# Replacements in a minibinder against an Agricanvirus NadR/Ttd14 AAA domain-containing protein

The target was the NadR/Ttd14 AAA domain-containing protein from Agricanvirus.

Target sequence: MSEITVKVVGPIQAGKTAIASLLDNALRANGITAKIQSDSALSYLREAKNHVPTNVSVTIIDGTTDGVREFGNSDDVIPIRGRIMGIEVQPVKYTPAEATVVALADANAFAVYRREWLNNASMAVWVGDFHVESDAIDCANTLAEKYGTIADFLYKAGL

Starting binder sequence: GQRILKSEYGDIPLPRSDDWELLSTKVKPRTDPYNGRDVLLTYFKFLTPEGEIVKIRTQMDLN

Predicted structure:
Amino acid sequence: MSEITVKVVGPIQAGKTAIASLLDNALRANGITAKIQSDSALSYLREAKNHVPTNVSVTIIDGTTDGVREFGNSDDVIPIRGRIMGIEVQPVKYTPAEATVVALADANAFAVYRREWLNNASMAVWVGDFHVESDAIDCANTLAEKYGTIADFLYKAGL
Amino acid sequence: GQRILKSEYGDIPLPRSDDWELLSTKVKPRTDPYNGRDVLLTYFKFLTPEGEIVKIRTQMDLN
Repeated sequence: MSEITVKVVGPIQAGKTAIASLLDNALRANGITAKIQSDSALSYLREAKNHVPTNVSVTIIDGTTDGVREFGNSDDVIPIRGRIMGIEVQPVKYTPAEATVVALADANAFAVYRREWLNNASMAVWVGDFHVESDAIDCANTLAEKYGTIADFLYKAGL
Repeated sequence: GQRILKSEYGDIPLPRSDDWELLSTKVKPRTDPYNGRDVLLTYFKFLTPEGEIVKIRTQMDLN
């Protein structure tokens, strides 16, 4: 029914595999079997929980619909309320407190918005966040095709 | 009907109506850096009937 993807990210040798191993173990202990995407890592993954680095720091973000998503598309969760005018990609500064559209140079992520005309106002409704610009562009193009509208990349061109 | 958030900056349509419970909001006036228009940036936190917390944000152009 619903799928949850867990991705452990960080710099090389930060202890990512050990943390993934702990998470897999905790899920299994609670009757949840996760799909593991790499066969070559399974035995190593299962053993890695025993080798957690002493100084690893982990931030857990409860990123339901507004969190940072590698596959970040929440379109199916957020109902259409107005007339769809387009799909937009915007660079954002993502912090624990907010995600704000910023100049490209200041951005740490890319947001995808569904632009709707609702109640005589133009409203951009967030539908996903992506760390990689090309993923946001691919999402926006997919949604534009789905809704028979345009994908707009305002941060790349003057309007 | 359309559910409306009353704010000190004006009325803001909710991006979800019906059976989702509005738990909290945060409204911030901003200027869009690419078109110069004034906008209301709104963060919504909802509780679904299934018990899930869902956070949605919107950016509404001001007239």

All structures and binding outcomes described here were computed predictions, and none was measured experimentally.

## Trial 1: p.Gln2Val

The result of p.Gln2Val was improved predicted binding over the starting design. In a loop at the binder's amino terminus, Gln2 had only grazed target Arg81, Leu118 and Asn119, whereas valine settled against Leu118. A small nonpolar side chain probably suited that leucine better than a flexible amide did. The variant became the reference, the best design so far and the basis for the next trial.

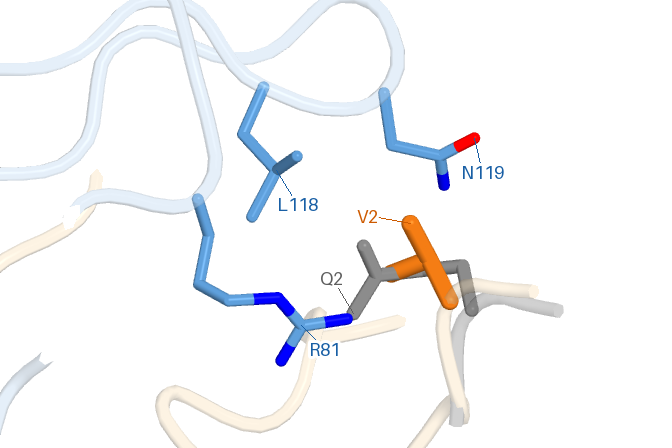
The p.Gln2Val site with target Arg81, Leu118 and Asn119, the old binder overlaid on the new pose, showing the old side chain in gray, the new in orange and target residues in blue. These views use one predicted model apiece and draw its polar contacts as dashes; a bond that most other predictions lack is treated as absent in the text.

## Trial 2: p.Arg57Val

When p.Arg57Val was introduced into the reference, predicted binding declined sharply. Arg57, in the binder's fifth strand, had formed a salt bridge with target Asp129, hydrogen-bonded to Tyr113 and lain against Trp126, with which it also paired backbone to backbone. The valine variant could not be placed reliably on the target. Valine favors strands, but it presumably lacked the reach and charge that this site required. Arg57 was retained.

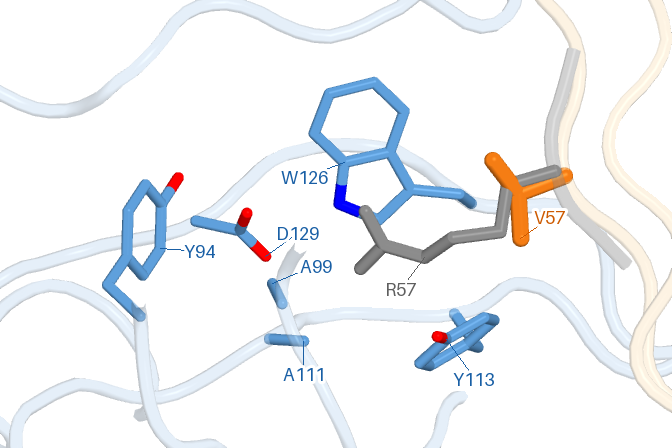
The p.Arg57Val site, with target residues including Tyr113, Trp126 and Asp129.

## Trial 3: p.Glu50Arg

The predicted effect of p.Glu50Arg on binding was essentially null. Binder loop residue Glu50 had rested against target Gln13 and hydrogen-bonded to it, while arginine made only glancing contact. Tolerance of both the lost bond and the reversed charge suggested that this contact contributed little. The reference was unchanged.

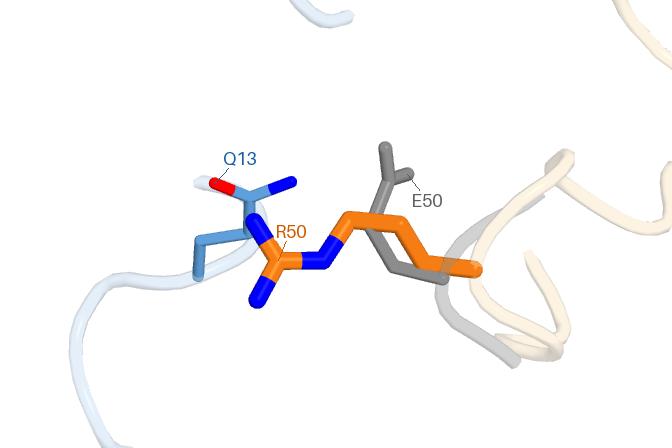
The p.Glu50Arg site beside target Gln13.

## Trial 4: p.Arg16Thr + p.Val39Phe

The pair p.Arg16Thr + p.Val39Phe appeared beneficial to predicted binding. At binder loop position 16, threonine kept the backbone hydrogen bond to target Arg81 but gave up arginine's contact with Pro79 and its bond to the Val77 backbone. In the binder's fourth strand, Phe39 reached target Val101, where the shorter valine had made no lasting contact.

Elsewhere, binder Trp20 gained contact with target Pro79, and binder Gln59 gained hydrogen bonds to target Gln90 and Tyr113. The added nonpolar contacts plausibly helped, but neither replacement was tested alone. Both were carried into the new reference.

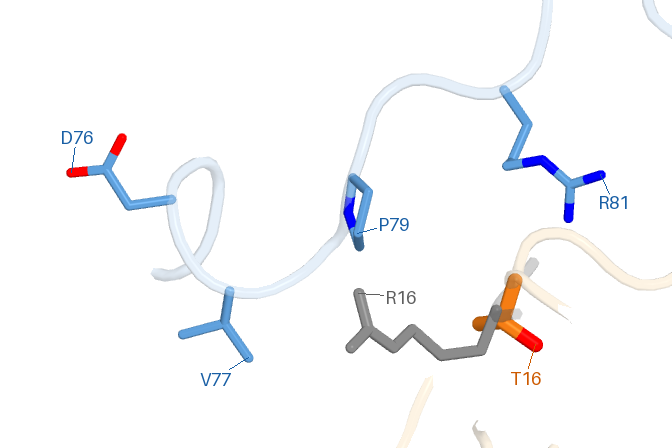
The p.Arg16Thr site with target Asp76, Val77, Pro79 and Arg81.

## Trial 5: p.Leu14Tyr

With p.Leu14Tyr, the binder ranked alongside the reference in predicted binding. Leucine at this loop position had skimmed target Arg81 and Leu118, and the larger tyrosine added only a faint contact with Met123. The backbone of binder Lys55 gained a hydrogen bond to target Asn73, while binder Trp20 lost contact with target Pro79. The ring apparently found no surface to settle on, and Leu14 was kept.

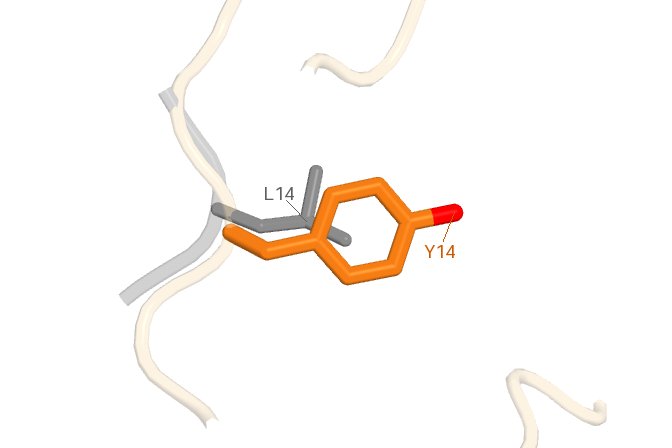
The p.Leu14Tyr site, with no target residue near enough to be drawn.

## Trial 6: p.Leu41Pro + p.Arg57Lys

The result of p.Leu41Pro + p.Arg57Lys was much poorer predicted binding. The binder adopted a different pose, in which fourth-strand position 41 exchanged light contacts with target Ala99 and Thr100 for contact with Trp126. Binder Lys57 lay against target Asn73, Val77 and Trp126 and hydrogen-bonded to the backbones of Asn73, Asp75 and Val127, without arginine's links to Tyr113 and Asp129.

Proline lacks a backbone amide hydrogen and may have disturbed the strand, while lysine keeps arginine's charge but not its flat, multiply bonding guanidinium group. Either could have caused the decline, and neither was kept.

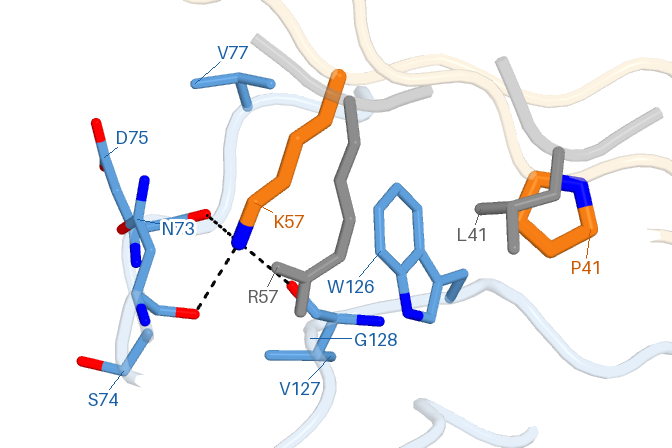
The p.Leu41Pro + p.Arg57Lys sites, the old binder overlaid on the new pose, with target residues including Asn73, Asp75, Val77 and Trp126.

## Trial 7: p.Pro13Trp + p.Met60Trp

When p.Pro13Trp + p.Met60Trp was introduced into the reference, modelled binding declined. In the binder's second strand, Trp13 preserved proline's contacts with target Leu118 and Asn119 but lost Met123. In the fifth strand, Trp60 preserved methionine's contacts with target Ala121 and Met123 and added Leu118.

Binder Trp20 also lost target Pro79, and binder Tyr34 lost its hydrogen bond to the target Val102 backbone. Two bulky rings on one patch may have shifted the binder's seating, although their effects were not separated. The pair was discarded.

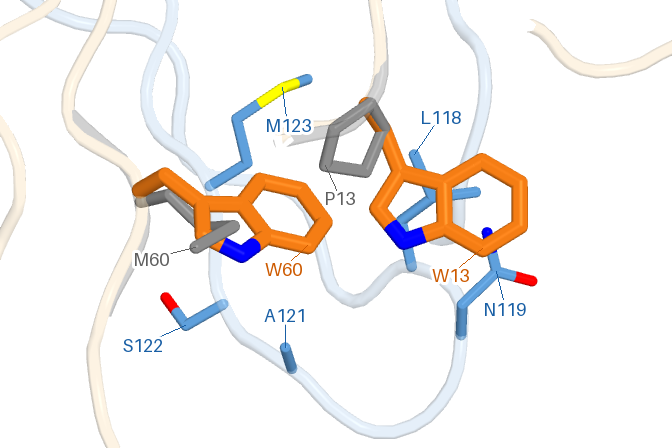
The p.Pro13Trp + p.Met60Trp sites, the old binder overlaid on the new pose, with target residues including Leu118, Asn119, Ala121 and Met123.

## Trial 8: p.Thr58Ile

The predicted effect of p.Thr58Ile on binding was strongly unfavorable. Binder Thr58 had nestled against target Met123 and Val125, between fifth-strand residues that paired with the target backbone. With isoleucine, no dependable arrangement of the complex emerged. Although the nonpolar neighbors might seem to invite isoleucine, its extra bulk or the loss of the hydroxyl may have upset the strand pairing. Thr58 stayed.

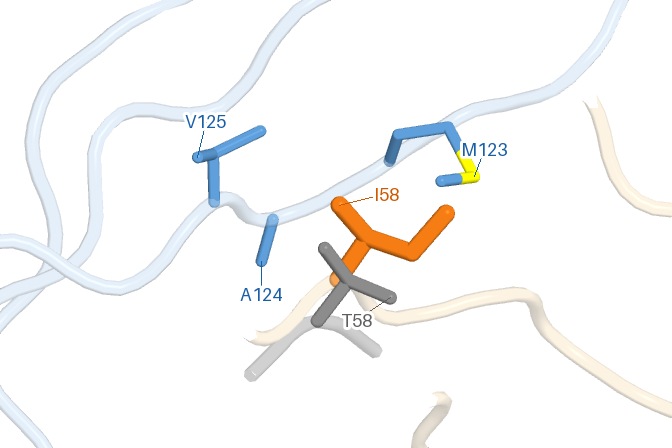
The p.Thr58Ile variant overlaid on the earlier design's pose, with target Met123, Ala124 and Val125.

## Trial 9: p.Thr16Val + p.Arg37Lys

The pair p.Thr16Val + p.Arg37Lys appeared inconsequential for predicted binding. Binder Val16 kept the hydrogen bond to target Arg81, which came from the backbone and needed no hydroxyl. In the fourth strand, binder Arg37 had sat near the similarly charged target Arg115, whereas lysine made no persistent contact. Neither that change nor a new backbone bond from binder Lys55 to target Asn73 brought a net gain, and the reference stood.

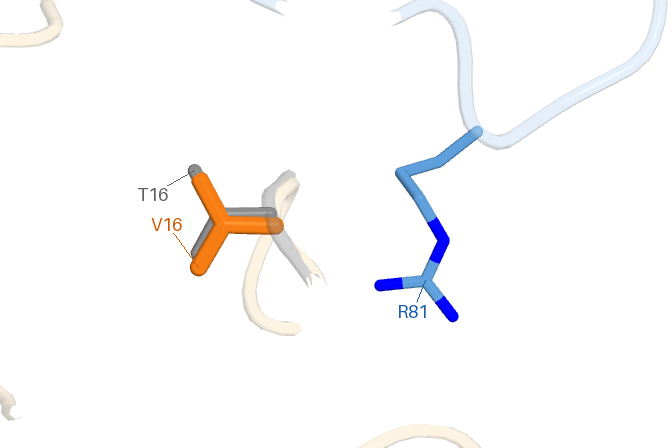
The p.Thr16Val site beside target Arg81.

## Trial 10: p.Asp32Asn + p.Ile56Ser

With p.Asp32Asn + p.Ile56Ser, the binder ranked above the reference in predicted binding. In the third strand, Asp32 had made no stable contact, but asparagine lay against target Val101. In the fifth, serine maintained isoleucine's contact with target Ile78. Binder Asp18 gained a salt bridge with target Arg81, binder Lys28 bonded to the target Ala97 backbone, and binder Trp20 exchanged target Pro79 for Ile78.

A neutral amide was probably easier to place beside valine than a carboxylate, and the smaller serine may have made room for Trp20. Credit could not be divided, and both replacements entered the reference.

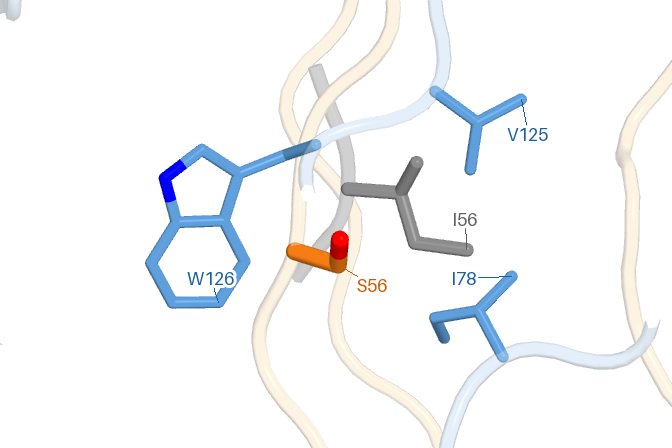
The p.Ile56Ser site with target Ile78, Val125 and Trp126.

## Trial 11: p.Glu52Trp

The result of p.Glu52Trp was essentially unaffected predicted binding. Glu52, in the binder's fifth strand, had leaned on target Ile12, whereas tryptophan found no steady partner despite its large nonpolar surface. The original contact seemed dispensable, and the replacement was not adopted.

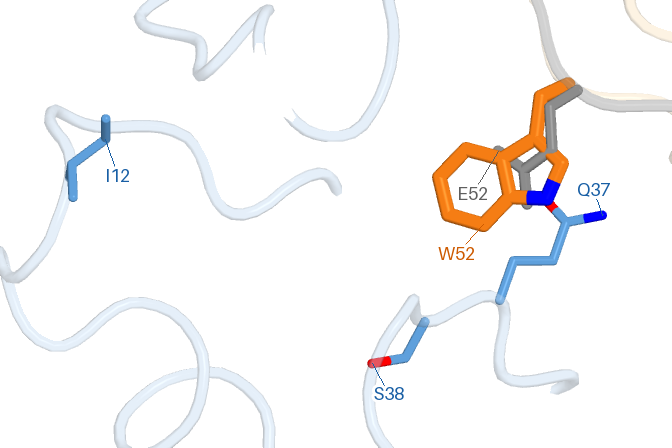
The p.Glu52Trp site with target Ile12, Gln37 and Ser38.

## Trial 12: p.Arg30Ala + p.Val54Leu

When p.Arg30Ala + p.Val54Leu was introduced into the reference, computed binding held steady. Alanine removed a salt bridge from the binder's third strand to target Glu98, while fifth-strand Leu54 met target Val77 as valine had. Binder Pro15 and Trp20 gained contacts with target Arg81 and Pro79, respectively, but binder Asp18 lost its salt bridge and binder Lys28 its bond to target Ala97. These changes were either minor or offsetting, and neither replacement was kept.

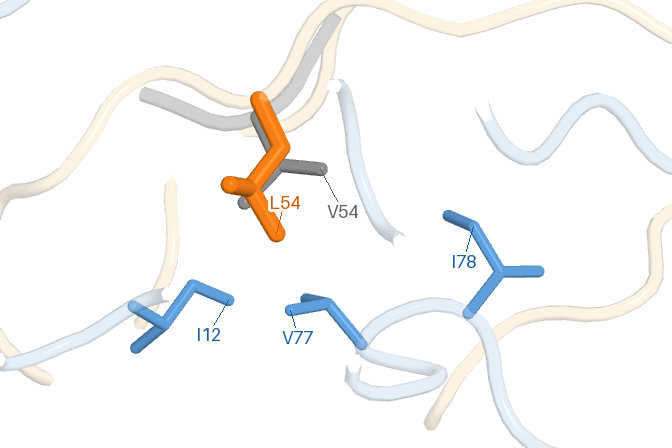
The p.Val54Leu site with target Ile12, Val77 and Ile78.

## Trial 13: p.Lys28Glu + p.Arg30Leu

The predicted effect of p.Lys28Glu + p.Arg30Leu on binding was negligible. Both third-strand salt bridges to target Glu98 disappeared, along with the bond to the Ala97 backbone. Binder Glu28 even placed a like charge near Glu98, while binder Leu30 met target Thr100. The bridges were probably worth little, as is common where water competes for charged groups. The reference remained in place.

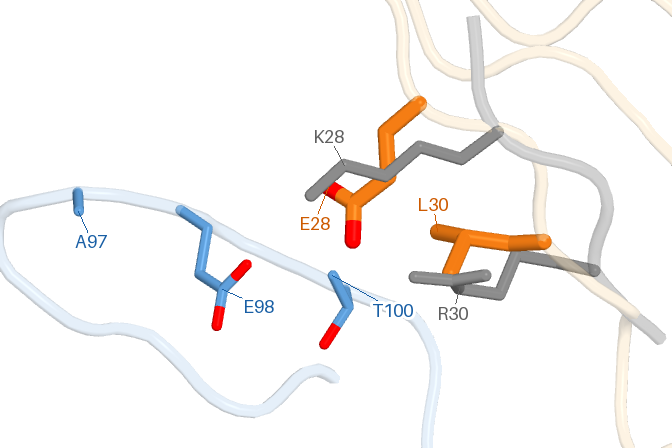
The p.Lys28Glu + p.Arg30Leu sites with target Ala97, Glu98 and Thr100.

## Trial 14: p.Ile12Glu + p.Thr16Lys

The pair p.Ile12Glu + p.Thr16Lys appeared severely detrimental to predicted binding. Binder Ile12, in the second strand, had only brushed target Met123, and the binder Thr16 backbone had bonded to target Arg81. The variant yielded no trustworthy pose, a loss that these sparse contacts did not explain. Because position 16 had accommodated arginine, threonine and valine, suspicion fell on Glu12, whose charge might have destabilized the binder's fold, but it was not tested alone. Both replacements were dropped.

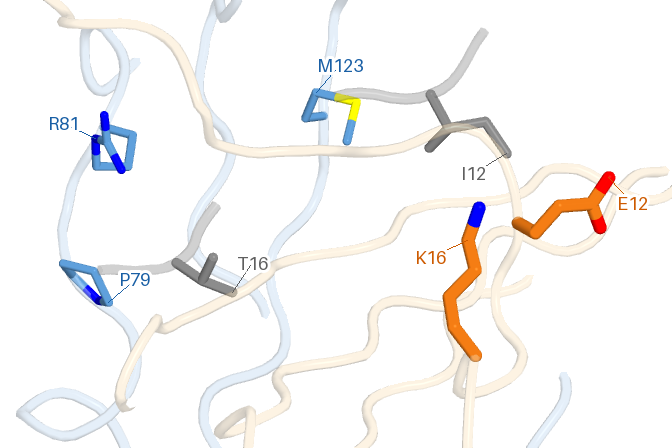
The p.Ile12Glu + p.Thr16Lys variant overlaid on the earlier design's pose, with target Pro79, Arg81 and Met123.

## Trial 15: p.Tyr34Trp + p.Glu52Lys

With p.Tyr34Trp + p.Glu52Lys, the binder ranked about level with the reference in predicted binding. Binder loop residue Tyr34 had sat among target Pro91, Val101, Val102, Ala103, Leu154 and Tyr155, hydrogen-bonding to the Val102 and Leu104 backbones. Tryptophan occupied much the same pocket, trading close packing with Val101 and Val102 for Leu104 and keeping only the Val102 bond. Binder Lys52 lost the contact with target Ile12. The largely nonpolar pocket seemed to accept either aromatic residue, and the pair was not carried forward.

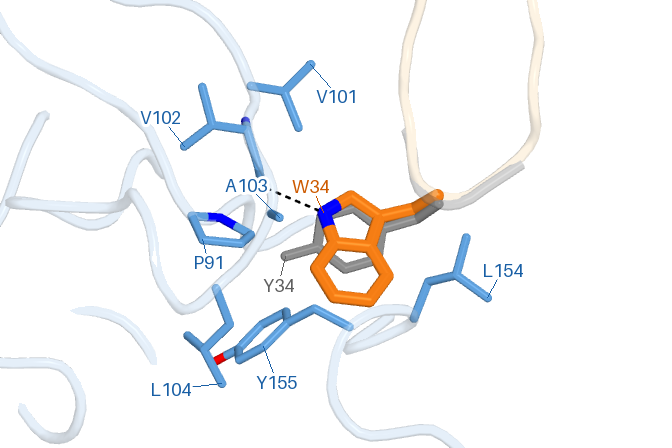
The p.Tyr34Trp site, with target residues including Pro91, Val102, Leu104, Leu154 and Tyr155.

## Trial 16: p.Phe44Gly

The result of p.Phe44Gly was little change in predicted binding. Phe44, in the binder's fourth strand, had made marginal contact with target Ile78, and glycine made no steady contact. Binder Arg57 also ceased to lie against target Tyr113. The phenylalanine ring apparently added little to the interface, although glycine in a strand can cost folding stability. Phe44 was retained.

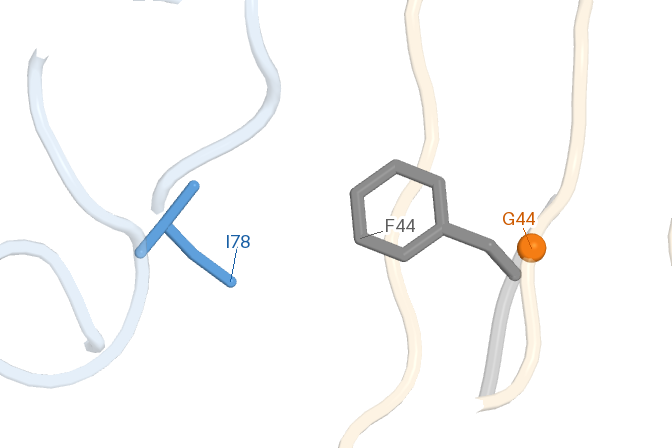
The p.Phe44Gly site beside target Ile78.

## Trial 17: p.Arg30Asn

When p.Arg30Asn was introduced into the reference, predicted binding held steady. The shorter, neutral asparagine gave up the salt bridge to target Glu98 and just reached Thr100. Binder Thr16 gained contact with target Ile78, and binder Trp20 exchanged target Val77 for Pro79. Binder Asp18 and Lys28 lost their respective links to target Arg81 and Ala97. This single replacement supported the inference that position 30 needed no positive charge. It was not adopted.

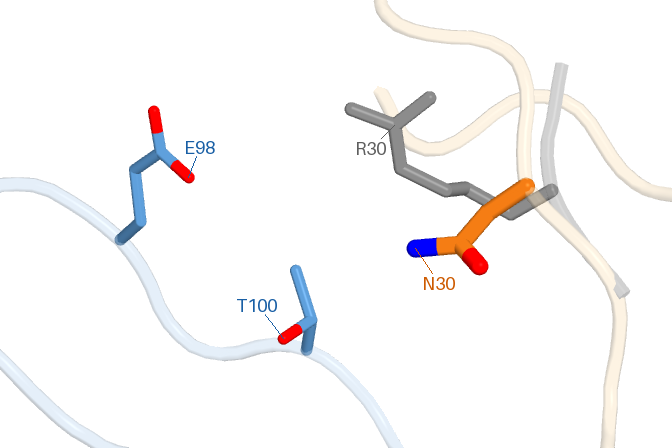
The p.Arg30Asn site with target Glu98 and Thr100.

## The final design and the target's preferences

The best design was that of trial 10, carrying p.Gln2Val + p.Arg16Thr + p.Asp32Asn + p.Val39Phe + p.Ile56Ser. It ranked far above the starting design in predicted binding, and its interface was modelled with confidence.

Final binder sequence: GVRILKSEYGDIPLPTSDDWELLSTKVKPRTNPYNGRDFLLTYFKFLTPEGEIVKSRTQMDLN

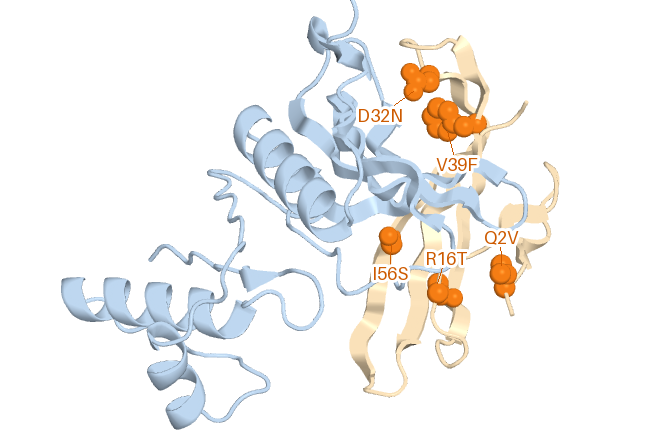
The whole final complex, with the target in pale blue, the binder in pale orange and side chains differing from the start as orange spheres.

The predictions favored a binder whose fifth strand paired with the target backbone at Ser122, Ala124 and Trp126. On that strand they favored arginine at 57, reaching target Tyr113 and Asp129, and compact threonine at 58 against target Met123 and Val125. Binder Gln59 and Asp61, never varied, added polar links, the first to target Gln90 and Tyr113 and the second to target Arg115.

Around this strand, the predictions favored an aromatic residue at binder position 34 and a small nonpolar one at position 2 against target Leu118. Binder Phe39 and Asn32 beside target Val101, Ser56 beside target Ile78, and Thr16 were favored too, though only as members of pairs. The charges at binder positions 28, 30, 50 and 52 seemed to matter little. The changes to avoid were valine at 57, isoleucine at 58, and the combinations of Pro41 with Lys57, Trp13 with Trp60, and Glu12 with Lys16.